Nanobody substitutions against a Clostridium transposase domain

The target is the transposase InsH N-terminal domain-containing protein from Clostridium: MNYICGDDREQIRVESIEDYVEKDNEIRVIDKIVDYMNLKSMGFITGNNEAVGRPKFDPKDLLKLYIYGYFNGIRSSRKLSKQCVINKEVIWLTKGLQPKYRVIADFRKNHVEYLEKVFKCFVSYCIELGLYGKELIVVDGTKLEASASKRKHYSRNKL

Starting nanobody, numbered sequentially along its chain: QVQLQESGGGLVQAGGSLRLSCAASGTTLRLYIMGWYRQAPGKEREFVATILGKRMPNYADSVKGRFTISRDNAKNTVYLQMNSLKPEDTAVYYCAVEHFLNPDDSYWGQGTQVTVSS

A model of the two together, with the target as the first chain:
């Protein structure tokens, strides 16, 4: 009996990060809309709180990661940090950046007041573009309010 | 097939204003980034402004605060309001559209001349 065989683990491969997601992958919606959002007008912190010489992550990249996590029910900063290492979609979204969990947690903490506003704006832009509905939900890989609403719904419907 | 028709170019004195229009035909461009590029004689074509949807504009640093991009989806038209014009703004202005998820799905207009005299 002949089995389908994988490659030798030592085989060198050449890949581009662009190859990680298909052209119809919903993560491309997150990337493009966040690129067009005006983060300064929404009050995001862009300054450096540390000594000169250690670069900081662009708030835009961390915001993309936050929005991805929200739509996919990944709330933990440690789990999100792990996604930057193991998940090809997230690697594509962050362009291979690998923020540690503390960076993600500090981003959240420093932007508490603005993250709900930014998320509502993101959803509003998706609706404006007609990316709302069953076909839209399938394309973007999320259901608006899906994880939170499903959890509340099941809790309220106690048998 | 999409066709783009620019209008509103012309000659204006420095400090003046012009409004460029670009009307698209052939299909609905709701999911397209619409924008303006310009090319001065002897120079490479450069980005001026784009807009995704009605509320997500992006501008080149050289035009921020002076130019405003907007669009009317019902008319399939993008506008560029150009205020406080400078001689350095003299160029052929091209309208362009690009599907926001597929940049290979893009179209260009023929261009309209803008000349700013000192």
């Amino acid at each position: 009996m002949n089995y389908i065989c994988g490659d030798d683990r030592e085989q060198i491969r050449v890949e581009s990060i662009e190859d990680y997601v298909e052209k119809d992958n919903e993560i491309r919606v997150i990337d493009k809309i966040v690129d067009y959002m005006n983060l300064k007008s929404m009050g995001f912190i862009t300054g450096n709180n540390e000594a000169v010489g250690r670069p900081k992550f662009d708030p835009k990249d961390l915001l993309k990661l936050y929005i991805y996590g929200y739509f996919n029910g990944i709330r933990s900063s440690r789990k999100l940090s792990k996604q930057c290492v193991i998940n090809k979609e997230v690697i594509w979204l962050t362009k291979g950046l690998q923020p540690k969990y503390r960076v993600i947690a500090d981003f959240r903490k420093n932007h508490v007041e603005y993250l709900e506003k930014v998320f509502k704006c993101f959803v509003s832009y998706c609706i404006e573009l007609g990316l709302y509905g069953k076909e839209l939900i399938v394309v973007d890989g999320t259901k608006l309010e899906a994880s939170a609403s499903k959890r509340k719904h099941y809790s309220r419907n106690k048998l | 097939q999409v066709q783009l028709q620019e209008s509103g170019g012309g000659l204006v004195q420095a400090g003046g204003s012009l409004r460029l229009s670009c009307a698209a035909s052939g299909t609905t461009l709701r999911l397209y980034i619409m924008g303006w590029y310009r090319q001065a004689p002897g120079k490479e074509r450069e980005f001026v402004a784009t807009i995704l949807g009605k509320r997500m504009p992006n501008y080149a640093d050289s035009v921020k605060g002076r130019f405003t991009i907007s669009r009317d989806n019902a008319k399939n038209t993008v506008y560029l309001q150009m205020n406080s014009l400078k001689p350095e703004d003299t160029a052929v202005y091209y309208c362009a559209v690009e599907h926001f998820l597929n940049p290979d799905d893009s179209y260009w207009g023929q261009g309209t001349q803008v000349t700013v005299s000192s």

All structures and effects on binding described here come from computer prediction, not from laboratory experiments.

1. What does F100I do in the binder's CDR3? The variant outperforms the starting design in silico and becomes the current lead. Phenylalanine lies against the target's V29, K32 and L131, while the smaller isoleucine keeps only K32. Elsewhere, binder L101 leaves V29, L52 reaches the target's I33, and N102 meets the target's K23. Shedding the ring may let the loops settle better.

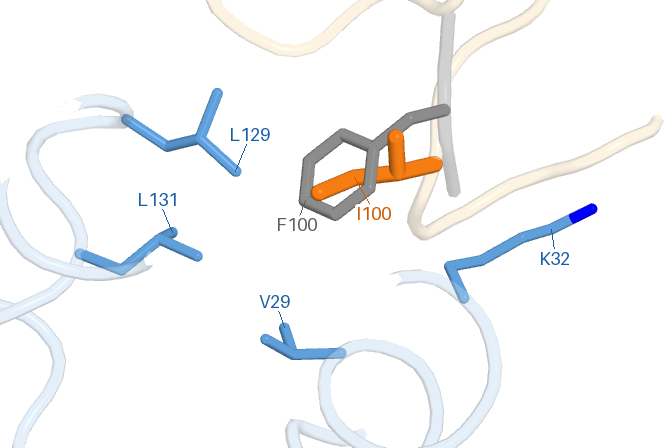
F100I near target V29, K32, L129 and L131, with the old side chain gray, the new one orange and target residues blue. Dashes in these pictures mark polar contacts in a single prediction; the description keeps to bonds found in a majority of the models.

2. How does P57T in CDR2 fare? Its predicted effect is negative. Proline has no stable contact with the target, and threonine only grazes the target's Y36. Binder L52 loses target I33, and R55 loses its hydrogen bond to the backbone of target S124. In this setting, proline's rigidity may help position its neighbours.

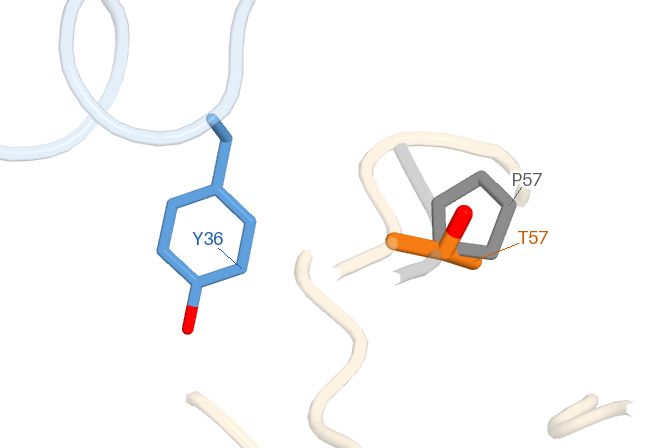
P57T beside target Y36.

3. What comes of K54E+N58K, both in CDR2? The pair outperforms the current lead in silico and is carried forward. Like asparagine, K58 rests against target Y36, but the longer side chain also hydrogen-bonds to the backbone of target D35. E54 keeps the backbone hydrogen bond to target E128, although it brings like charges together. The new bond may outweigh that repulsion, but neither substitution is tested alone.

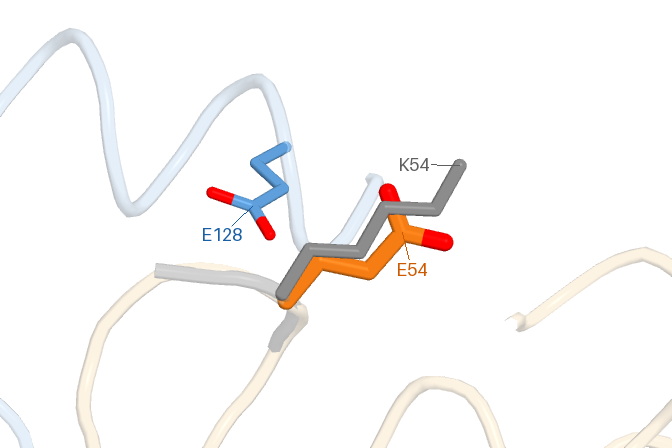
K54E beside target E128.

4. What happens with T28N+I33T+I100F, spanning CDR1 and CDR3? This variant underperforms by a wide margin in silico. Binder position 28 stays off the target, and T33 gives up isoleucine's contacts with target K32 and Y36. The restored F100 spreads over target K32, I33, Y36 and L129. Binder R30 and M56 gain hydrogen bonds, but T50 loses its bond to Y36, L52 leaves target I33, and R55 leaves target Y125. The ring may be displacing CDR2, though its role is not isolated.

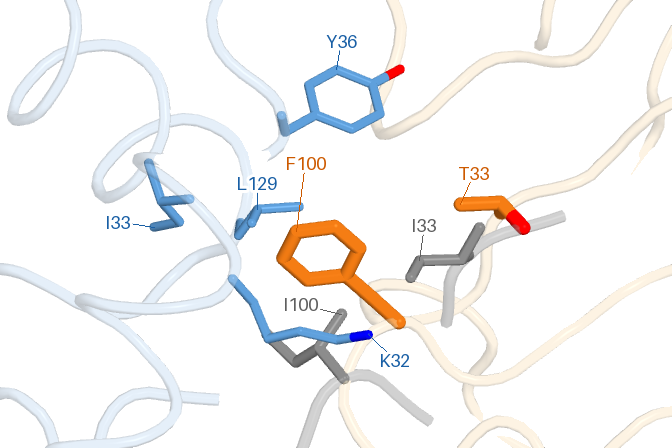
I100F and I33T among target K32, I33, Y36 and L129.

5. How does CDR2 respond to L52I+M56W? The predicted effect is strongly negative. Binder position 52 trades target I33 for Y125, keeping Y36 and L129. Methionine at 56 lies against target Y36 and Y125, whereas tryptophan touches C121, S124 and Y125 and forms hydrogen bonds with Y36 and E128. Binder R55 loses Y125, so the bulky ring may gain its contacts at a neighbour's expense.

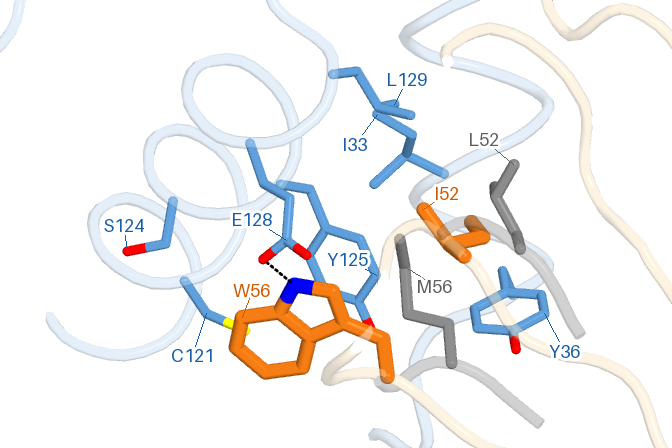
M56W and L52I near target I33, Y36, C121, Y125, E128 and L129.

6. What about R30V+G53R, in CDR1 and CDR2? It falls far short of the current lead in silico, and no reliable binding pose emerges. In the lead, binder R30 rests on target L129, and G53 skims E128 and L129. Valine may be too short to reach, or arginine too large for glycine's space.

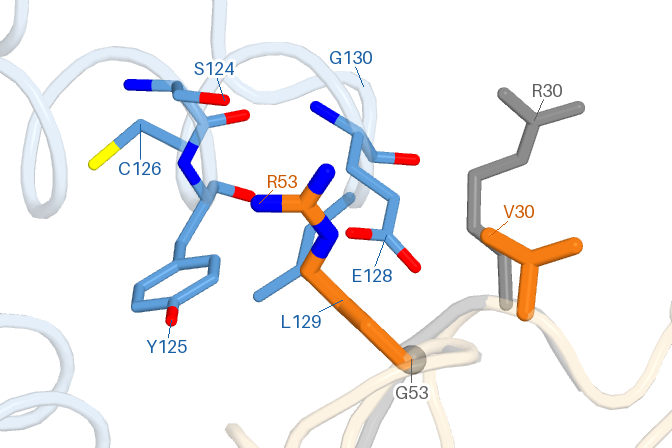
R30V and G53R, overlaid on the earlier design's pose, near target Y125, E128, L129 and G130.

7. Where does G53R+R55K+N102A leave the design? It underperforms badly in silico, with no dependable placement on the target. In the lead, binder R55 hydrogen-bonds to target S124, lies against Y125 and forms a salt bridge with E128. Lysine keeps the charge but lacks arginine's flat, multi-donor tip, and alanine may not reach target K23 as N102 does. G53R is shared with the previous variant, which suggests crowding there without proving it.

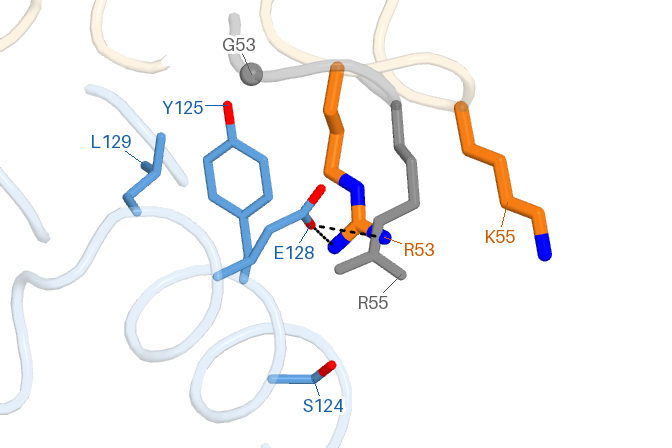
R55K and G53R near target S124, Y125, E128 and L129.

8. What follows from L31I+L52F+N102K, one in each CDR? A large negative effect is predicted. Binder I31 keeps target L131 but loses L129, and F52 adds target K32 to leucine's contacts. K102 lets go of target K23, possibly through charge repulsion, while binder L101 shifts from target R28 to D24. The altered hydrophobic shapes may also fit less well, but the causes cannot be separated.

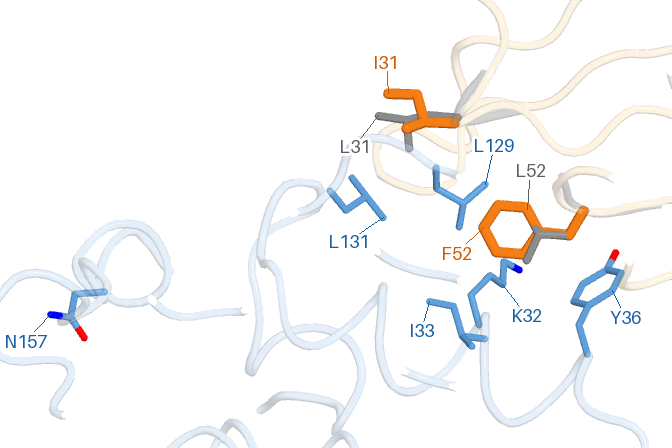
L52F and L31I near target K32, I33, Y36, L129 and L131.

9. How does T27M+M56W compare? It heavily underperforms the current lead in silico. Binder position 27, in CDR1, makes no lasting contact either way. W56 keeps methionine's partners, target Y36 and Y125, and adds C121 and a backbone hydrogen bond to Y36. As in variant 5, binder R55 loses Y125, making tryptophan the likelier cause.

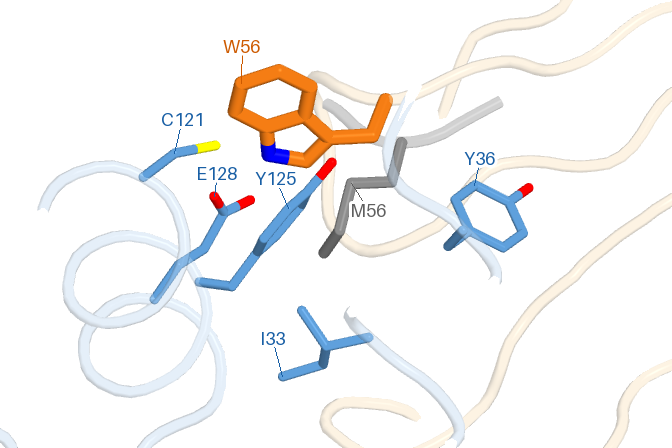
M56W among target I33, Y36, C121, Y125 and E128.

10. What does I33F do in the binder's CDR1? The predicted effect is sharply negative, and the model cannot dock the variant with confidence. Isoleucine sits against K32 and Y36 on a target helix, where a rigid aromatic ring probably lacks room.

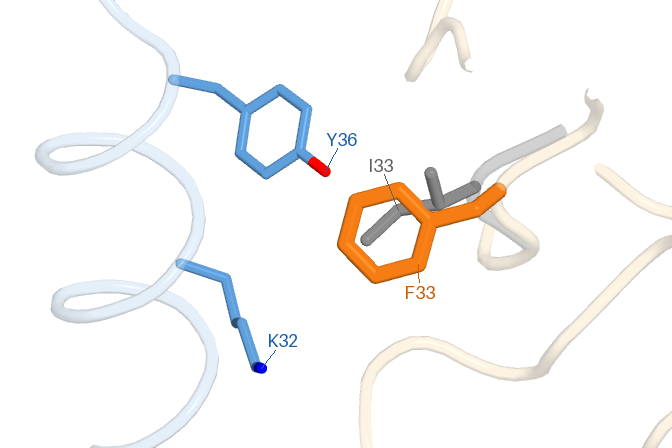
Binder I33F beside target K32 and Y36.

11. What is the effect of T28N alone? It performs about level with the current lead in silico and is not kept. Neither side chain at this CDR1 position steadily touches the target, which suggests that the other substitutions account for variant 4.

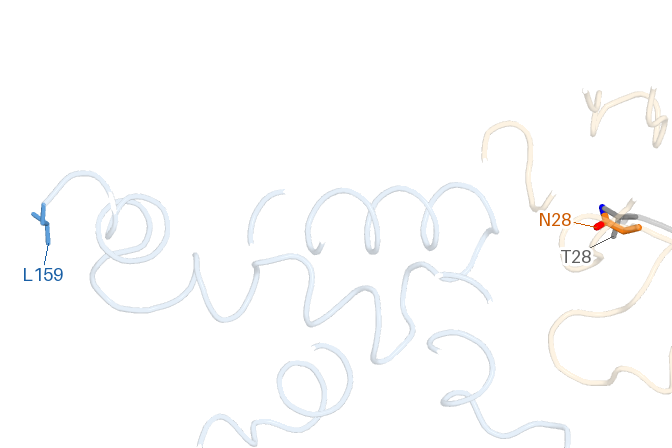
T28N shown with target L159.

12. And T28S? The predicted effect is neutral, so the current lead stays. Serine, like threonine, forms no steady contact, and this binder position seems indifferent among small polar residues.

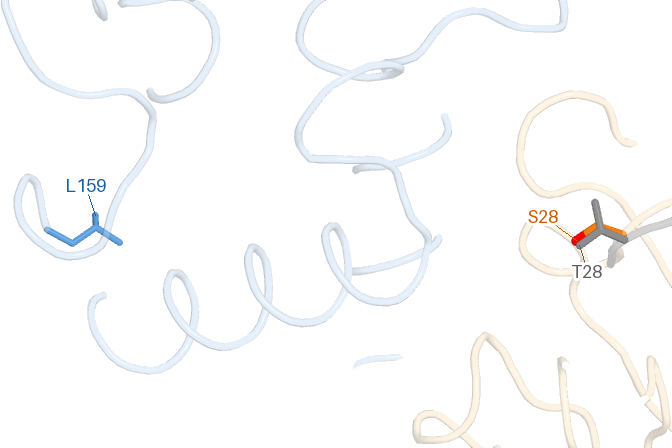
T28S shown with target L159.

13. What happens with R55Y in CDR2? The variant underperforms in silico. Tyrosine still touches target E128, but the salt bridge, the hydrogen bonds to S124 and the contact with Y125 disappear. Binder L101 also loses target R28. An uncharged ring appears to be a poor replacement for arginine beside this acidic helix residue.

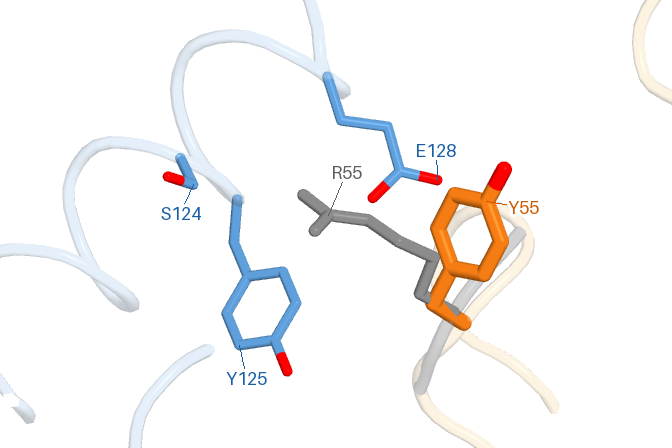
R55Y near target S124, Y125 and E128.

14. What does I33T+P57T+N102R bring across the CDRs? The predicted effect is positive, and this becomes the current lead. Binder position 102 moves from target K23 to a salt bridge with D24, and L101 adds a backbone-to-backbone hydrogen bond with D24. Binder T33 keeps target Y36 but drops K32, and T57 just brushes Y36. Binder M56 gains target I33 and L129, while L52 loses that I33. Both threonine substitutions appear in earlier underperformers, so the new hold on the target's loop is a plausible explanation, though not an isolated one.

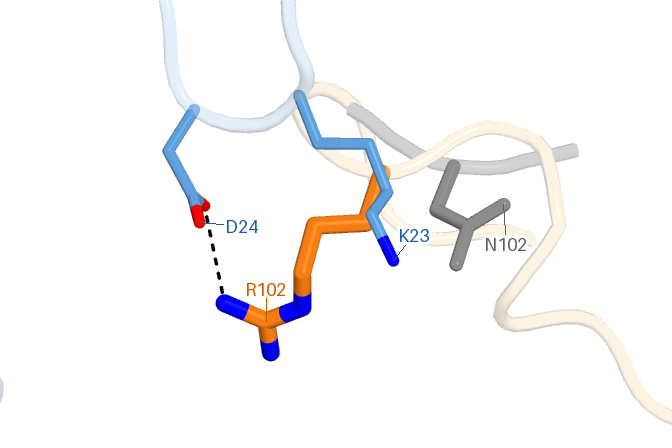
N102R beside target K23 and D24.

15. What results from I100H+R102N+S106R, all in CDR3? It greatly underperforms in silico and yields no trustworthy pose. Histidine puts a polar ring where isoleucine meets target K32, and asparagine cannot keep the salt bridge to target D24. Binder S106 has no regular contact to lose. Earlier leads dock with N102, so that reversal alone seems insufficient to explain the result.

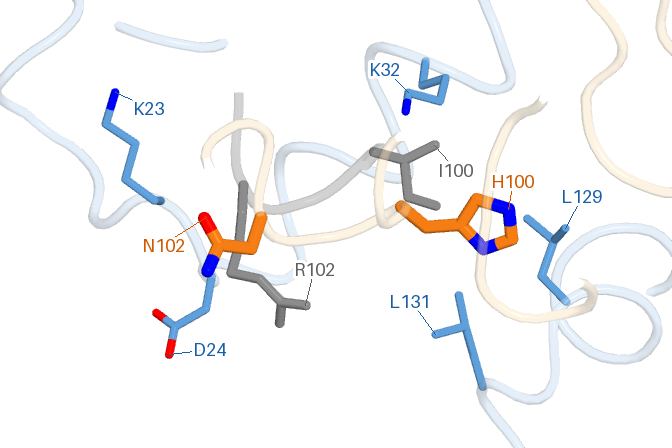
I100H and R102N near target K23, D24, K32, L129 and L131.

The best design overall is variant 14, which carries I33T+K54E+P57T+N58K+I100 in place of F100+N102R and far outperforms the start in silico, with a confidently modelled interface: QVQLQESGGGLVQAGGSLRLSCAASGTTLRLYTMGWYRQAPGKEREFVATILGERMTKYADSVKGRFTISRDNAKNTVYLQMNSLKPEDTAVYYCAVEHILRPDDSYWGQGTQVTVSS

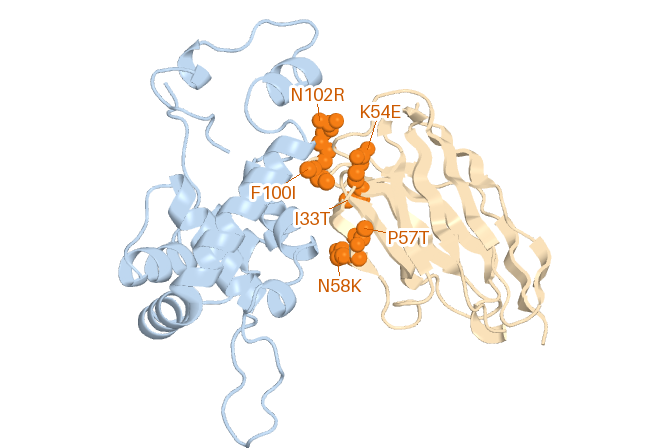
The final complex, with the target pale blue, the binder pale orange and side chains that differ from the start as orange spheres.

The predictions favor moderately sized hydrophobic side chains over the target's helical patch of I33, Y36, Y125 and L129. Binder L31, L52 and M56 cover it, helped by R30 against L129 and by T33, K58 and a T50 hydrogen bond at Y36. At binder position 100, isoleucine against target K32 is preferred to phenylalanine.

Around that patch, the predictions favor complementary charges: binder R55 with target E128 and S124, R102 with target D24, and D104 with target K23. Backbone hydrogen bonds from binder E54 to E128 and from L101 to D24 complete the interface, while binder position 28 tolerates small polar alternatives.

The predictions argue against phenylalanine at binder position 33 and tyrosine at 55. On evidence from combined substitutions, they also disfavor tryptophan at 56, arginine at 53 and, more tentatively, phenylalanine at 52. Extra contacts from larger rings repeatedly accompany poorer predicted binding, so a close fit appears to matter more than bulk.